Side-chain changes in an antibody Fv against protoporphyrinogen oxidase

The target is protoporphyrinogen oxidase from Gammaproteobacteria: MKTLILFSTRDGQTREIASYLASELKELGIQTDVANVHRIEEPQWENYDRVVIGASIRYGHYHSAFQEFVKKHATRLNSMPSAFYSVNLVARKPEKRTPQTNSYARKFLMNSQWRPDRCAVIAGALALPTLSLV

The starting Fv, with heavy (HC) and light (LC) chains each numbered sequentially: VH: QVQLVQSGAEVKKPGASVKVSCKASGYTFTIYDINWMRQAPGQGLEWMGWIEPVFRNTKYADKFQGRVTFTLDTSISTAYMELSRLRSDDTAVYYCARDGDGDERLAYWGQGTLVTVSS VL: DVVMTQSPLSLPVTLGQPASISCRSSQSLLDYDGITFLHWYLQKPGQSPQLLIYKVSNRFSGVPDRFSGSGSGTDFTLKISRVEAEDVGVYYCMQYLDTTATFGQGTKLEIK

The two are predicted to dock like this:
């Protein structure tokens, strides 16, 4: 069983979360690859049983190249077990975590036509312990 | 701590090839790209390109397209840069650096490898 | 390709005096989400380059607060409020907005 973790980041927090998830999965005996979505054109999807995608959002927007990647690959992503995590890099303080952040993640997924089996919204590194995949 | 340790200096003749190694330690090798730069004697820094370690995607600066190849061996956390059909103006110090995006873009560099191309 | 142009290329400075280095890009370095991917590096004599300032104005770990960066769009400035002997070297601006990077020509700072 092999899991692909793809991340889209602007300041490294989404990469840190991806690295943390990979470490936790390895302790459970699950092989993982972690790759930067902005560095690849086509994953070798056939090598993986499931996919996790993480992306940072700032000022209500995900990186446009990330949005296009998901839109291009939505059919393949929907054909396999998948999860999405959204990282809000601006709202580090708890009082800035709002329903708007969840709304942006939901709107993005609707527009992309990708329907992950799991979705989480994370307020930076402070929420790392609350993320679970298995 | 993050370290990038490069192979030793090389002397080559025009028309030959050179392969420089960059051994990484102190981090998970497969979650960061390796970039390559060079610096001719008395000149500025020049970006050559990058390799991402999972799918081996590469980007080469236009100047080096067709002469440079980046490879890596994840089992020993080592990246390689090979430059072919060497000319005297390829004499330079070659650097590898880890790209961390955002706050750590090209924050960690190897010590450099002098490649001298002379007849 | 994004062209990065530094000025001056040579900067003799008296110890304790301020220094200022300009960097201009041929196109905007602002991402659509408000982040500007302009960075500054210092290469001290005989050493590898070291990251000094990232994303226009953020000091990398261990960088003294006499270094500051500013600018937006296409015009950027690195300032040293009081030059010290250890500040000697070549300063580079670098853009890495997308999948390719470009360095400026370098500014050699010397104590006169």
């Amino acid at each position: 069983m092999k899991t692909l973790i793809l991340f889209s980041t602007r300041d490294g927090q989404t990469r840190e979360i991806a690295s943390y998830l990979a470490s936790e999965l390895k302790e459970l005996g699950i092989q993982t690859d972690v790759a930067n979505v902005h560095r690849i054109e086509e994953p070798q999807w056939e090598n993986y049983d499931r996919v996790v995608i993480g992306a940072s959002i700032r000022y209500g927007h995900y990186h446009s190249a990330f949005q296009e990647f998901v839109k291009k690959h939505a059919t393949r992503l929907n054909s396999m077990p998948s999860a999405f995590y959204s990282v809000n890099l601006v709202a580090r303080k708890p009082e800035k975590r709002t329903p708007q952040t969840n709304s942006y993640a939901r709107k993005f997924l609707m527009n992309s036509q990708w329907r992950p089996d799991r979705c989480a919204v994370i307020a930076g590194a402070l929420a790392l312990p609350t993320l679970s995949l298995v | 701590q993050v370290q990038l340790v490069q192979s030793g200096a090389e002397v080559k003749k025009p028309g030959a090839s050179v392969k420089v190694s960059c051994k990484a330690s102190g981090y998970t090798f497969t979650i960061y790209d390796i970039n390559w730069m060079r610096q001719a004697p008395g000149q500025g820094l020049e970006w050559m390109g990058w390799i991402e370690p999972v799918f081996r995607n590469t980007k080469y600066a236009d100047k080096f397209q067709g002469r440079v190849t980046f490879t890596l061996d994840t089992s020993i956390s080592t990246a390689y840069m090979e430059l072919s059909r060497l000319r005297s103006d390829d004499t330079a110090v070659y650097y590898c650096a880890r790209d961390g995006d955002g706050d750590e873009r090209l924050a960690y560099w190897g010590q450099g490898t002098l490649v001298t191309v002379s007849s | 390709d994004v062209v990065m142009t530094q000025s001056p290329l040579s900067l003799p400075v008296t110890l304790g005096q301020p220094a200022s280095i300009s960097c201009r890009s041929s196109q905007s370095l602002l991402d659509y989400d408000g982040i500007t991917f302009l960075h500054w590096y210092l290469q001290k004599p005989g050493q590898s380059p070291q990251l000094l300032i990232y994303k226009v104005s953020n000091r990398f770990s261990g960088v003294p607060d006499r270094f500051s960066g500013s600018g937006s769009g296409t015009d950027f400035t690195l300032k040293i409020s009081r030059v010290e002997a250890e500040d000697v070297g070549v300063y580079y601006c670098m853009q890495y907005l997308d999948t390719t990077a470009t360095f400026g020509q370098g500014t050699k700072l010397e104590i006169k």

All structures and binding changes here are computed predictions, not observations.

1. HC I31L with HC V54A has no expected effect on affinity. In CDR-H1, HC Leu31 does what isoleucine did, lying against target Arg15 and Val34 with a backbone hydrogen bond to Arg15. In CDR-H2, the smaller HC Ala54 keeps target Ala35 but no longer reaches target Asp33. Both sites appear to tolerate these modest aliphatic swaps. The starting design remains the reference, the best design so far, on which each new variant is built.

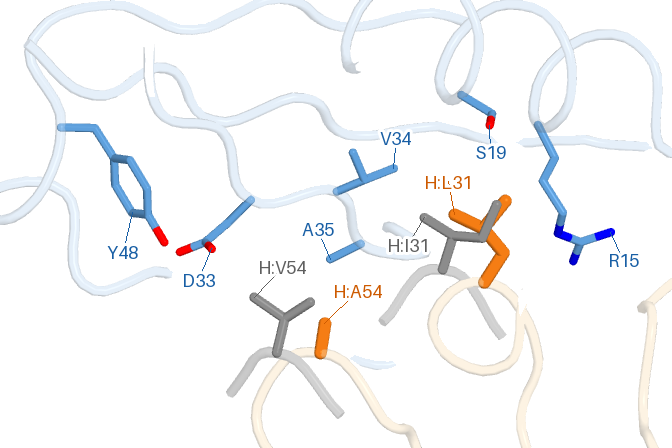
HC I31L and V54A near target Arg15, Asp33, Val34 and Ala35, with old side chains gray, new ones orange and target residues blue. These views use one predicted model apiece and draw its polar contacts as dashes; some don't hold up in repeat predictions, and the text doesn't count them.

2. The variant with HC D33E is predicted to outperform the reference. Aspartate at this CDR-H1 position forms a salt bridge with target Arg39. Glutamate still rests against Arg39 but pairs its charge with target Arg15, which loses its hydrogen bond to the HC Gly100 backbone. The extra methylene plausibly lets one acid engage both arginines. This variant becomes the reference.

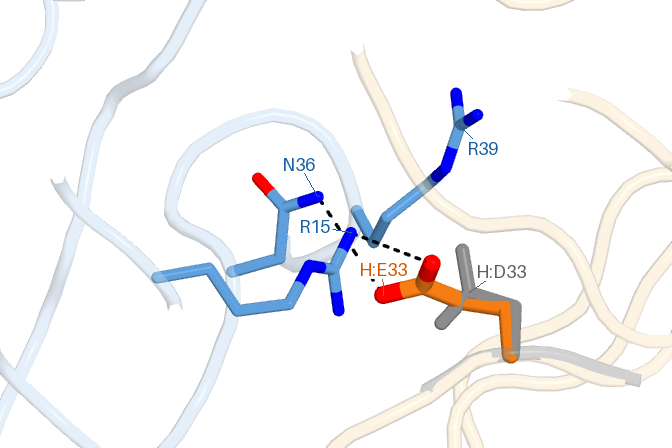
HC D33E with target Arg15, Asn36 and Arg39.

3. HC G102S, LC Y32F and LC T99D, compared with the reference, are predicted to reduce affinity sharply. In CDR-L1, LC Phe32 gives up tyrosine's hydrogen bonds to the backbone of target Tyr62 and His63, and its contact with His61. The other two sites only graze the target, before and after. HC Asp99 and HC Asp101 lose salt bridges, while HC Glu33 gains one. These contacts single out no one cause.

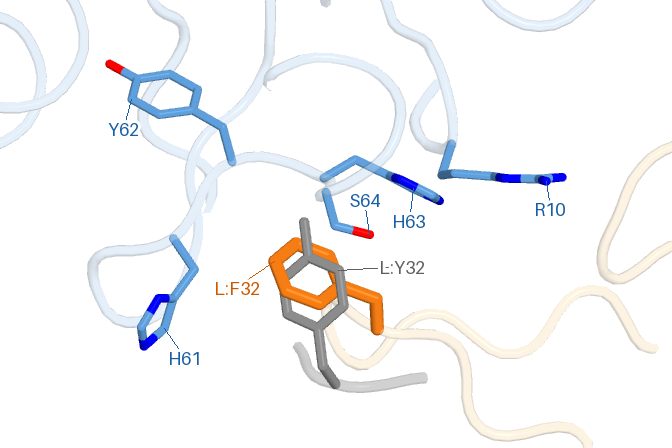
LC Y32F beside target His61, Tyr62 and His63.

4. For HC N57M, LC D33L and LC Y96E, the computed effect on affinity is strongly detrimental. In the reference, HC Asn57 touches target Ile40, LC Tyr96 brushes target Arg39, and LC Asp33 lies against target Arg10 and Arg58, forming a salt bridge with the former. Leucine cannot supply that bridge, but the variant has no reliable modelled placement, so the cause stays open.

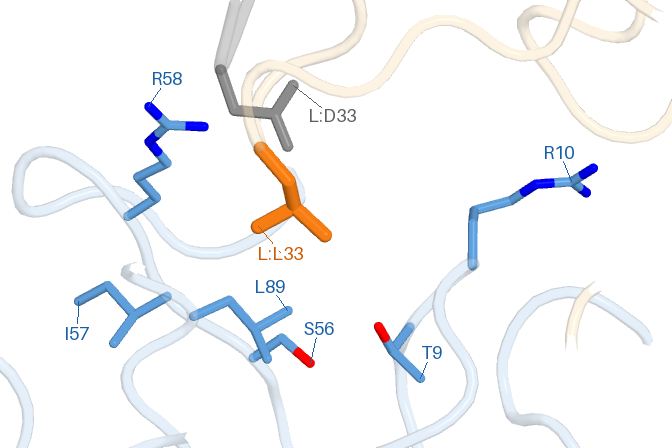
LC D33L near target Arg10, Ser56, Ile57 and Arg58.

5. With HC D101P, the variant roughly matches the reference in predicted affinity. This CDR-H3 aspartate contacts target Thr9 and pairs with target Arg15, whereas proline only skims the surface. HC Glu33 switches its salt bridge from Arg15 to target Arg39, and HC Asp99 loses its own to Arg39. The charge of HC Asp101 therefore seems dispensable: a visible salt bridge need not bring a net benefit. The reference stays.

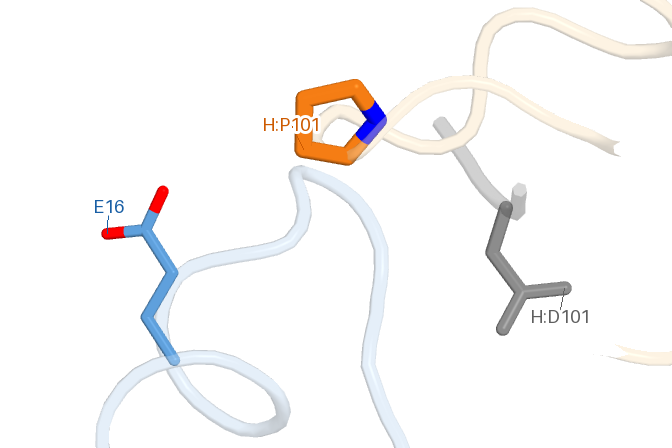
HC D101P near target Glu16, with the old binder laid onto the new pose.

6. HC W50Y and HC F55I together are expected to weaken binding greatly. Both lie in CDR-H2. In the reference, HC Trp50 rests on target Arg39, and HC Phe55 covers a largely hydrophobic target patch of Leu4, Ala35, Ile40, Pro43, Gln44 and Tyr48. Both replacements are smaller and may cover less surface, but the variant's position is too uncertain to show this.

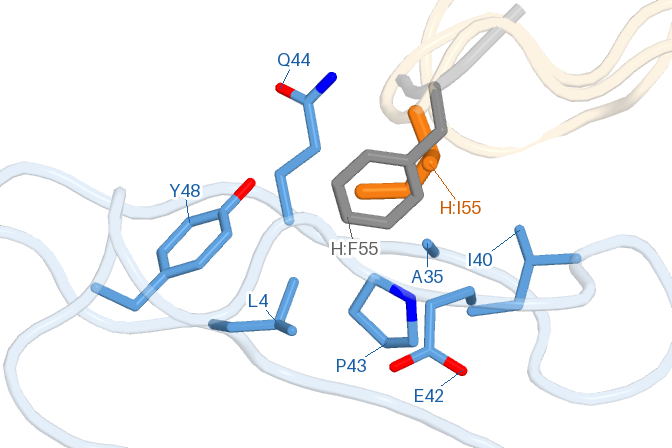
HC F55I among target Leu4, Ala35, Ile40, Pro43 and Tyr48.

7. For HC F55I alone, the predicted effect is again severely detrimental, and no dependable complex emerges. This change is thus enough for a large loss, which leaves the effect of HC W50Y unknown. Isoleucine is hydrophobic too, so the patch around target Ile40 and Tyr48 probably needs the reach and flat face of the phenyl ring.

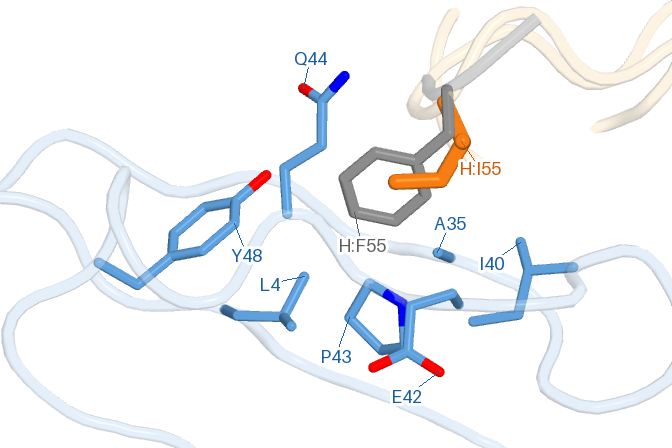
HC F55I facing target Ile40, Pro43, Gln44 and Tyr48.

8. The set HC I31W, HC N57L and HC G102Y falls far below the reference in modelled affinity. Beforehand, HC Ile31 contacts target Val34 and Arg15, HC Asn57 meets target Ile40, and HC Gly102 skirts target Arg10 to Gly12. Two large rings might crowd the interface, and replacing glycine might restrict CDR-H3. Without a trustworthy structure, both ideas remain conjecture.

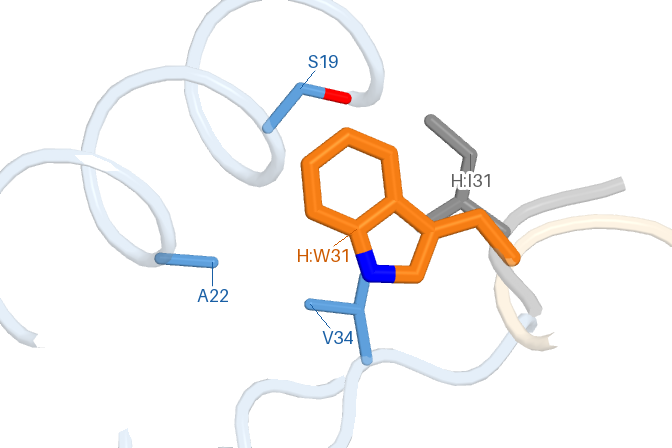
HC I31W near target Ser19, Ala22 and Val34.

9. HC F55R, HC N57H and LC F37L are predicted to lower affinity steeply. The original heavy-chain residues both contact target Ile40, while LC Phe37 hardly reaches target Arg10. The new contacts cannot be assigned with confidence. A charged arginine is probably ill suited to the patch that HC Phe55 occupies, although the other changes may contribute.

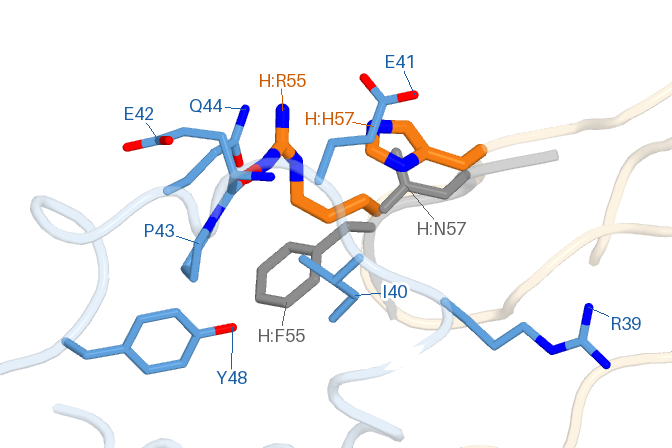
HC F55R and N57H with target Arg39, Ile40, Pro43 and Tyr48.

10. HC D103W has a strongly detrimental effect on computed affinity. This CDR-H3 aspartate makes only glancing contact with target Asp11, and the variant cannot be placed reliably, so contacts do not explain the loss. Tryptophan may be too bulky here, or the negative charge may matter near the target's arginines.

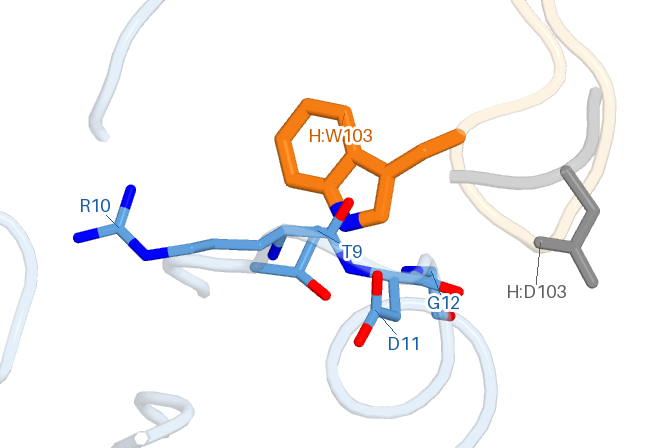
HC D103W near target Thr9, Arg10, Asp11 and Gly12, with the variant laid onto the earlier design's pose.

11. The combination of HC F55S, HC D101P and HC G102E is expected to underperform the reference by a wide margin. HC Ser55 retains only Ile40 of the target's hydrophobic patch. HC Pro101 lacks the salt bridge to target Arg15, and HC Glu102, like glycine, scarcely meets the target. Since the proline alone is about neutral, the missing ring is a likely cause, though HC G102E is not tested separately.

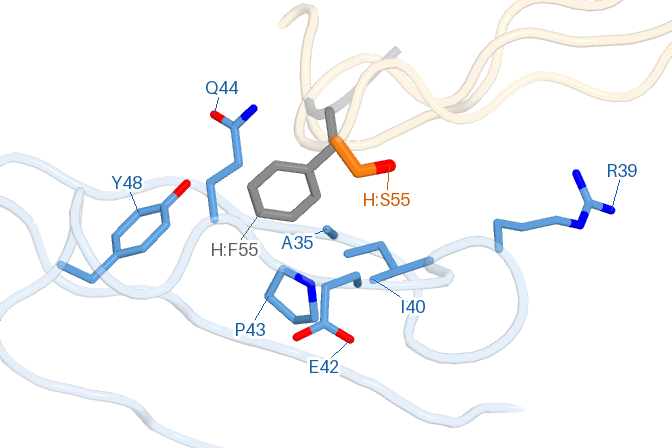
HC F55S with target Ala35, Ile40, Pro43 and Tyr48.

12. HC D101P, LC Y32F and LC D33P, compared with the reference, are predicted to enhance affinity. LC Phe32 loses tyrosine's hydrogen bonds but stays against target His61, Tyr62 and His63. LC Pro33 trades aspartate's contacts with target Arg10 and Arg58, salt bridge included, for packing against target Tyr59. HC Pro101 touches lightly, while HC Asp103 gains a hydrogen bond to the target Arg10 backbone. Heavy-chain salt bridges to target Arg15 and Arg39 disappear too, so the gain may come from packing and from prolines restraining the loops. No single change can take the credit, and all three enter the reference.

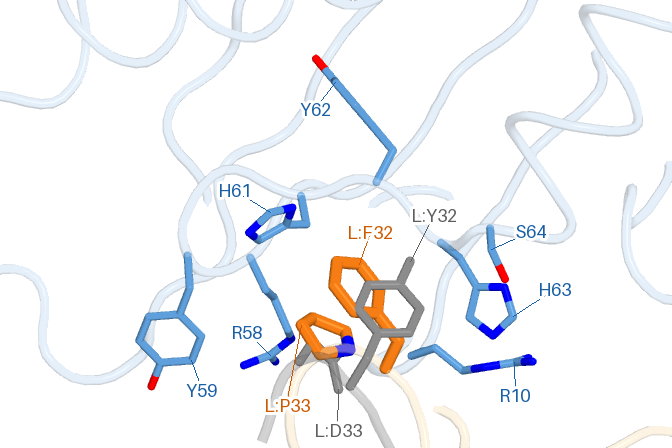
LC Y32F and D33P along target Arg58, Tyr59, His61, Tyr62 and His63.

13. For HC Y32Q, LC I35W and LC K55Q, the modelled effect on affinity is a large loss. HC Gln32 replaces ring packing on target Arg15 with a hydrogen bond. LC Trp35 keeps isoleucine's contacts with target Arg10 and Arg58 and adds His61 to His63. LC Gln55 hydrogen-bonds to Arg10, whose backbone the lysine bonded. Meanwhile, HC Glu52 leaves target Ile40 and HC Phe55 leaves target Ala35. The contacts do not readily explain so large a drop; extra contacts need not mean a better fit.

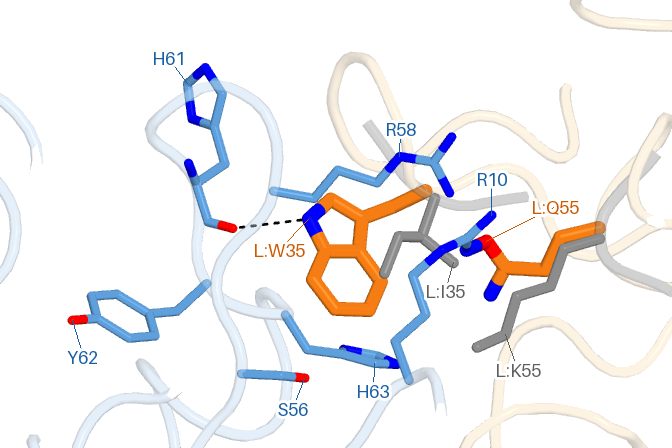
LC I35W and K55Q near target Arg10, Arg58 and His61, with the old binder laid onto the new pose.

14. The pair HC R105Y and LC F37E outperforms the reference in predicted affinity. HC Arg105, in CDR-H3, holds a positive charge close to target Arg10 and Arg39; tyrosine removes it and makes no stable contact. In CDR-L1, LC Glu37 turns phenylalanine's packing against Arg10 into a salt bridge. HC Asp99 also regains its bridge to Arg39. Better charge complementarity is the likely explanation, though the two contributions cannot be separated. Both changes join the reference.

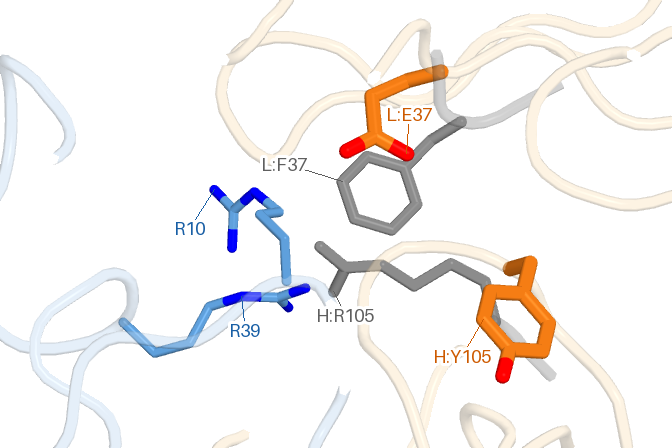
HC R105Y and LC F37E with target Arg10 and Arg39.

15. HC E33D, HC F55V and HC D103S are predicted to reduce affinity. HC Asp33 gains a salt bridge to target Arg39 as HC Asp99 loses one. HC Val55 reaches only Ile40 in the target patch. HC Ser103 hydrogen-bonds to target Arg15 and Asn36 but lacks the salt bridges that aspartate now makes with Arg10 and Arg15. Lost packing and lost charge pairing probably both matter, and the reference stands.

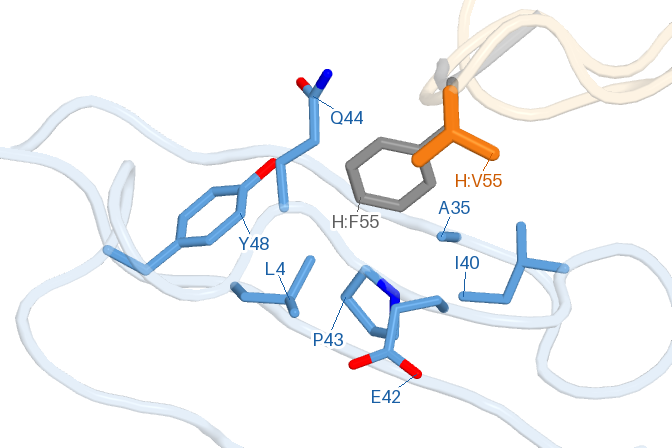
HC F55V opposite target Leu4, Ala35, Ile40 and Tyr48.

16. From HC D99L, HC P101E and LC E37D, essentially no effect on affinity is expected. HC Leu99 drops the salt bridge to target Arg39, and the shorter LC Asp37 no longer holds target Arg10. HC Glu101 keeps proline's backbone hydrogen bond to target Arg15. A new bridge from HC Glu33 to Arg39 may compensate, suggesting that neighbouring acids can cover for one another. These changes are not carried forward.

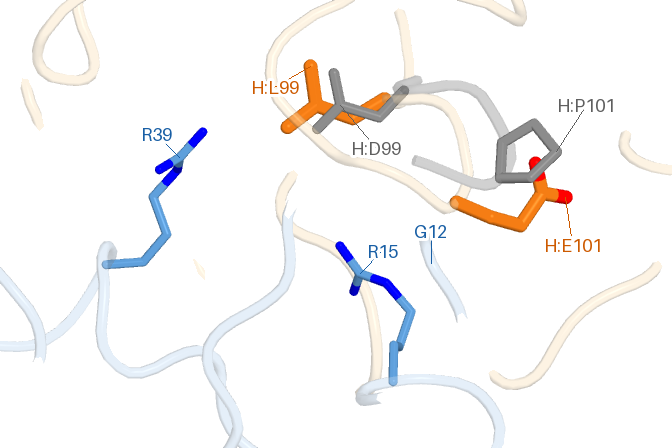
HC P101E and D99L with target Gly12, Arg15 and Arg39.

17. The variant carrying HC F55L and LC D31S trails far behind the reference in computed affinity. HC Leu55 keeps target Ile40 and Pro43 but misses Leu4, Ala35 and Tyr48. In CDR-L1, LC Ser31 retains a backbone hydrogen bond to target His63, but loses aspartate's other bond to it and the salt bridge to target Arg10. Either change could account for the loss.

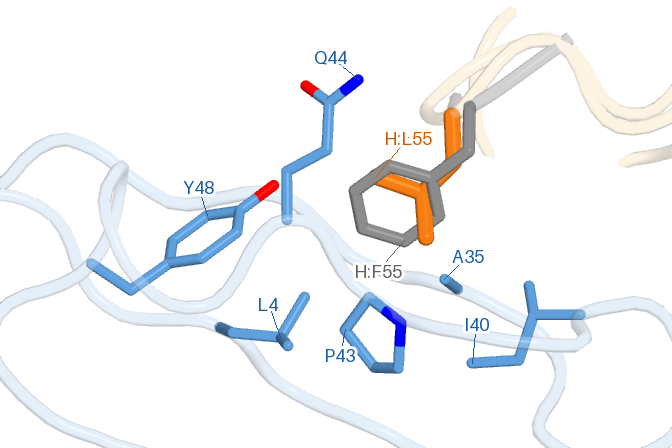
HC F55L with target Leu4, Ala35, Ile40, Pro43 and Tyr48.

The best design overall is variant 14, predicted to bind far better than the start. It carries HC D33E, D101P and R105Y, together with LC Y32F, D33P and F37E.

Its sequence is: VH: QVQLVQSGAEVKKPGASVKVSCKASGYTFTIYEINWMRQAPGQGLEWMGWIEPVFRNTKYADKFQGRVTFTLDTSISTAYMELSRLRSDDTAVYYCARDGPGDEYLAYWGQGTLVTVSS VL: DVVMTQSPLSLPVTLGQPASISCRSSQSLLDFPGITELHWYLQKPGQSPQLLIYKVSNRFSGVPDRFSGSGSGTDFTLKISRVEAEDVGVYYCMQYLDTTATFGQGTKLEIK

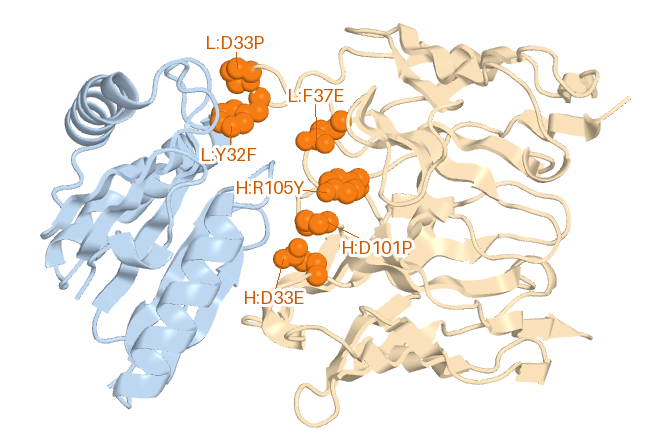
The whole final complex, with the target pale blue, the binder pale orange and side chains that differ from the start as orange spheres.

The predictions favor phenylalanine at HC position 55, spanning target Leu4, Ala35, Ile40, Pro43 and Tyr48. Every variant that replaces it fares worse, although only isoleucine is tested alone.

They also favor an acidic surface facing target Arg10, Arg15 and Arg39. HC Asp99, HC Asp103, HC Glu104, LC Asp31 and LC Glu37 supply the final salt bridges, though not every bridge seems essential. HC Ile31, HC Tyr32 and HC Trp50 add packing against Arg15 or Arg39, and glutamate is preferred to aspartate at HC position 33. Along target Ser56 to His63, the favored design uses nonpolar packing from LC Phe32, LC Pro33 and LC Ile35.

The predictions argue against aliphatic, polar or charged replacements for HC Phe55 and against tryptophan at HC position 103. Less directly, they discourage positive charge beside the target's arginines, and bulky rings at HC positions 31 and 102 or LC position 35, all tested only in combination.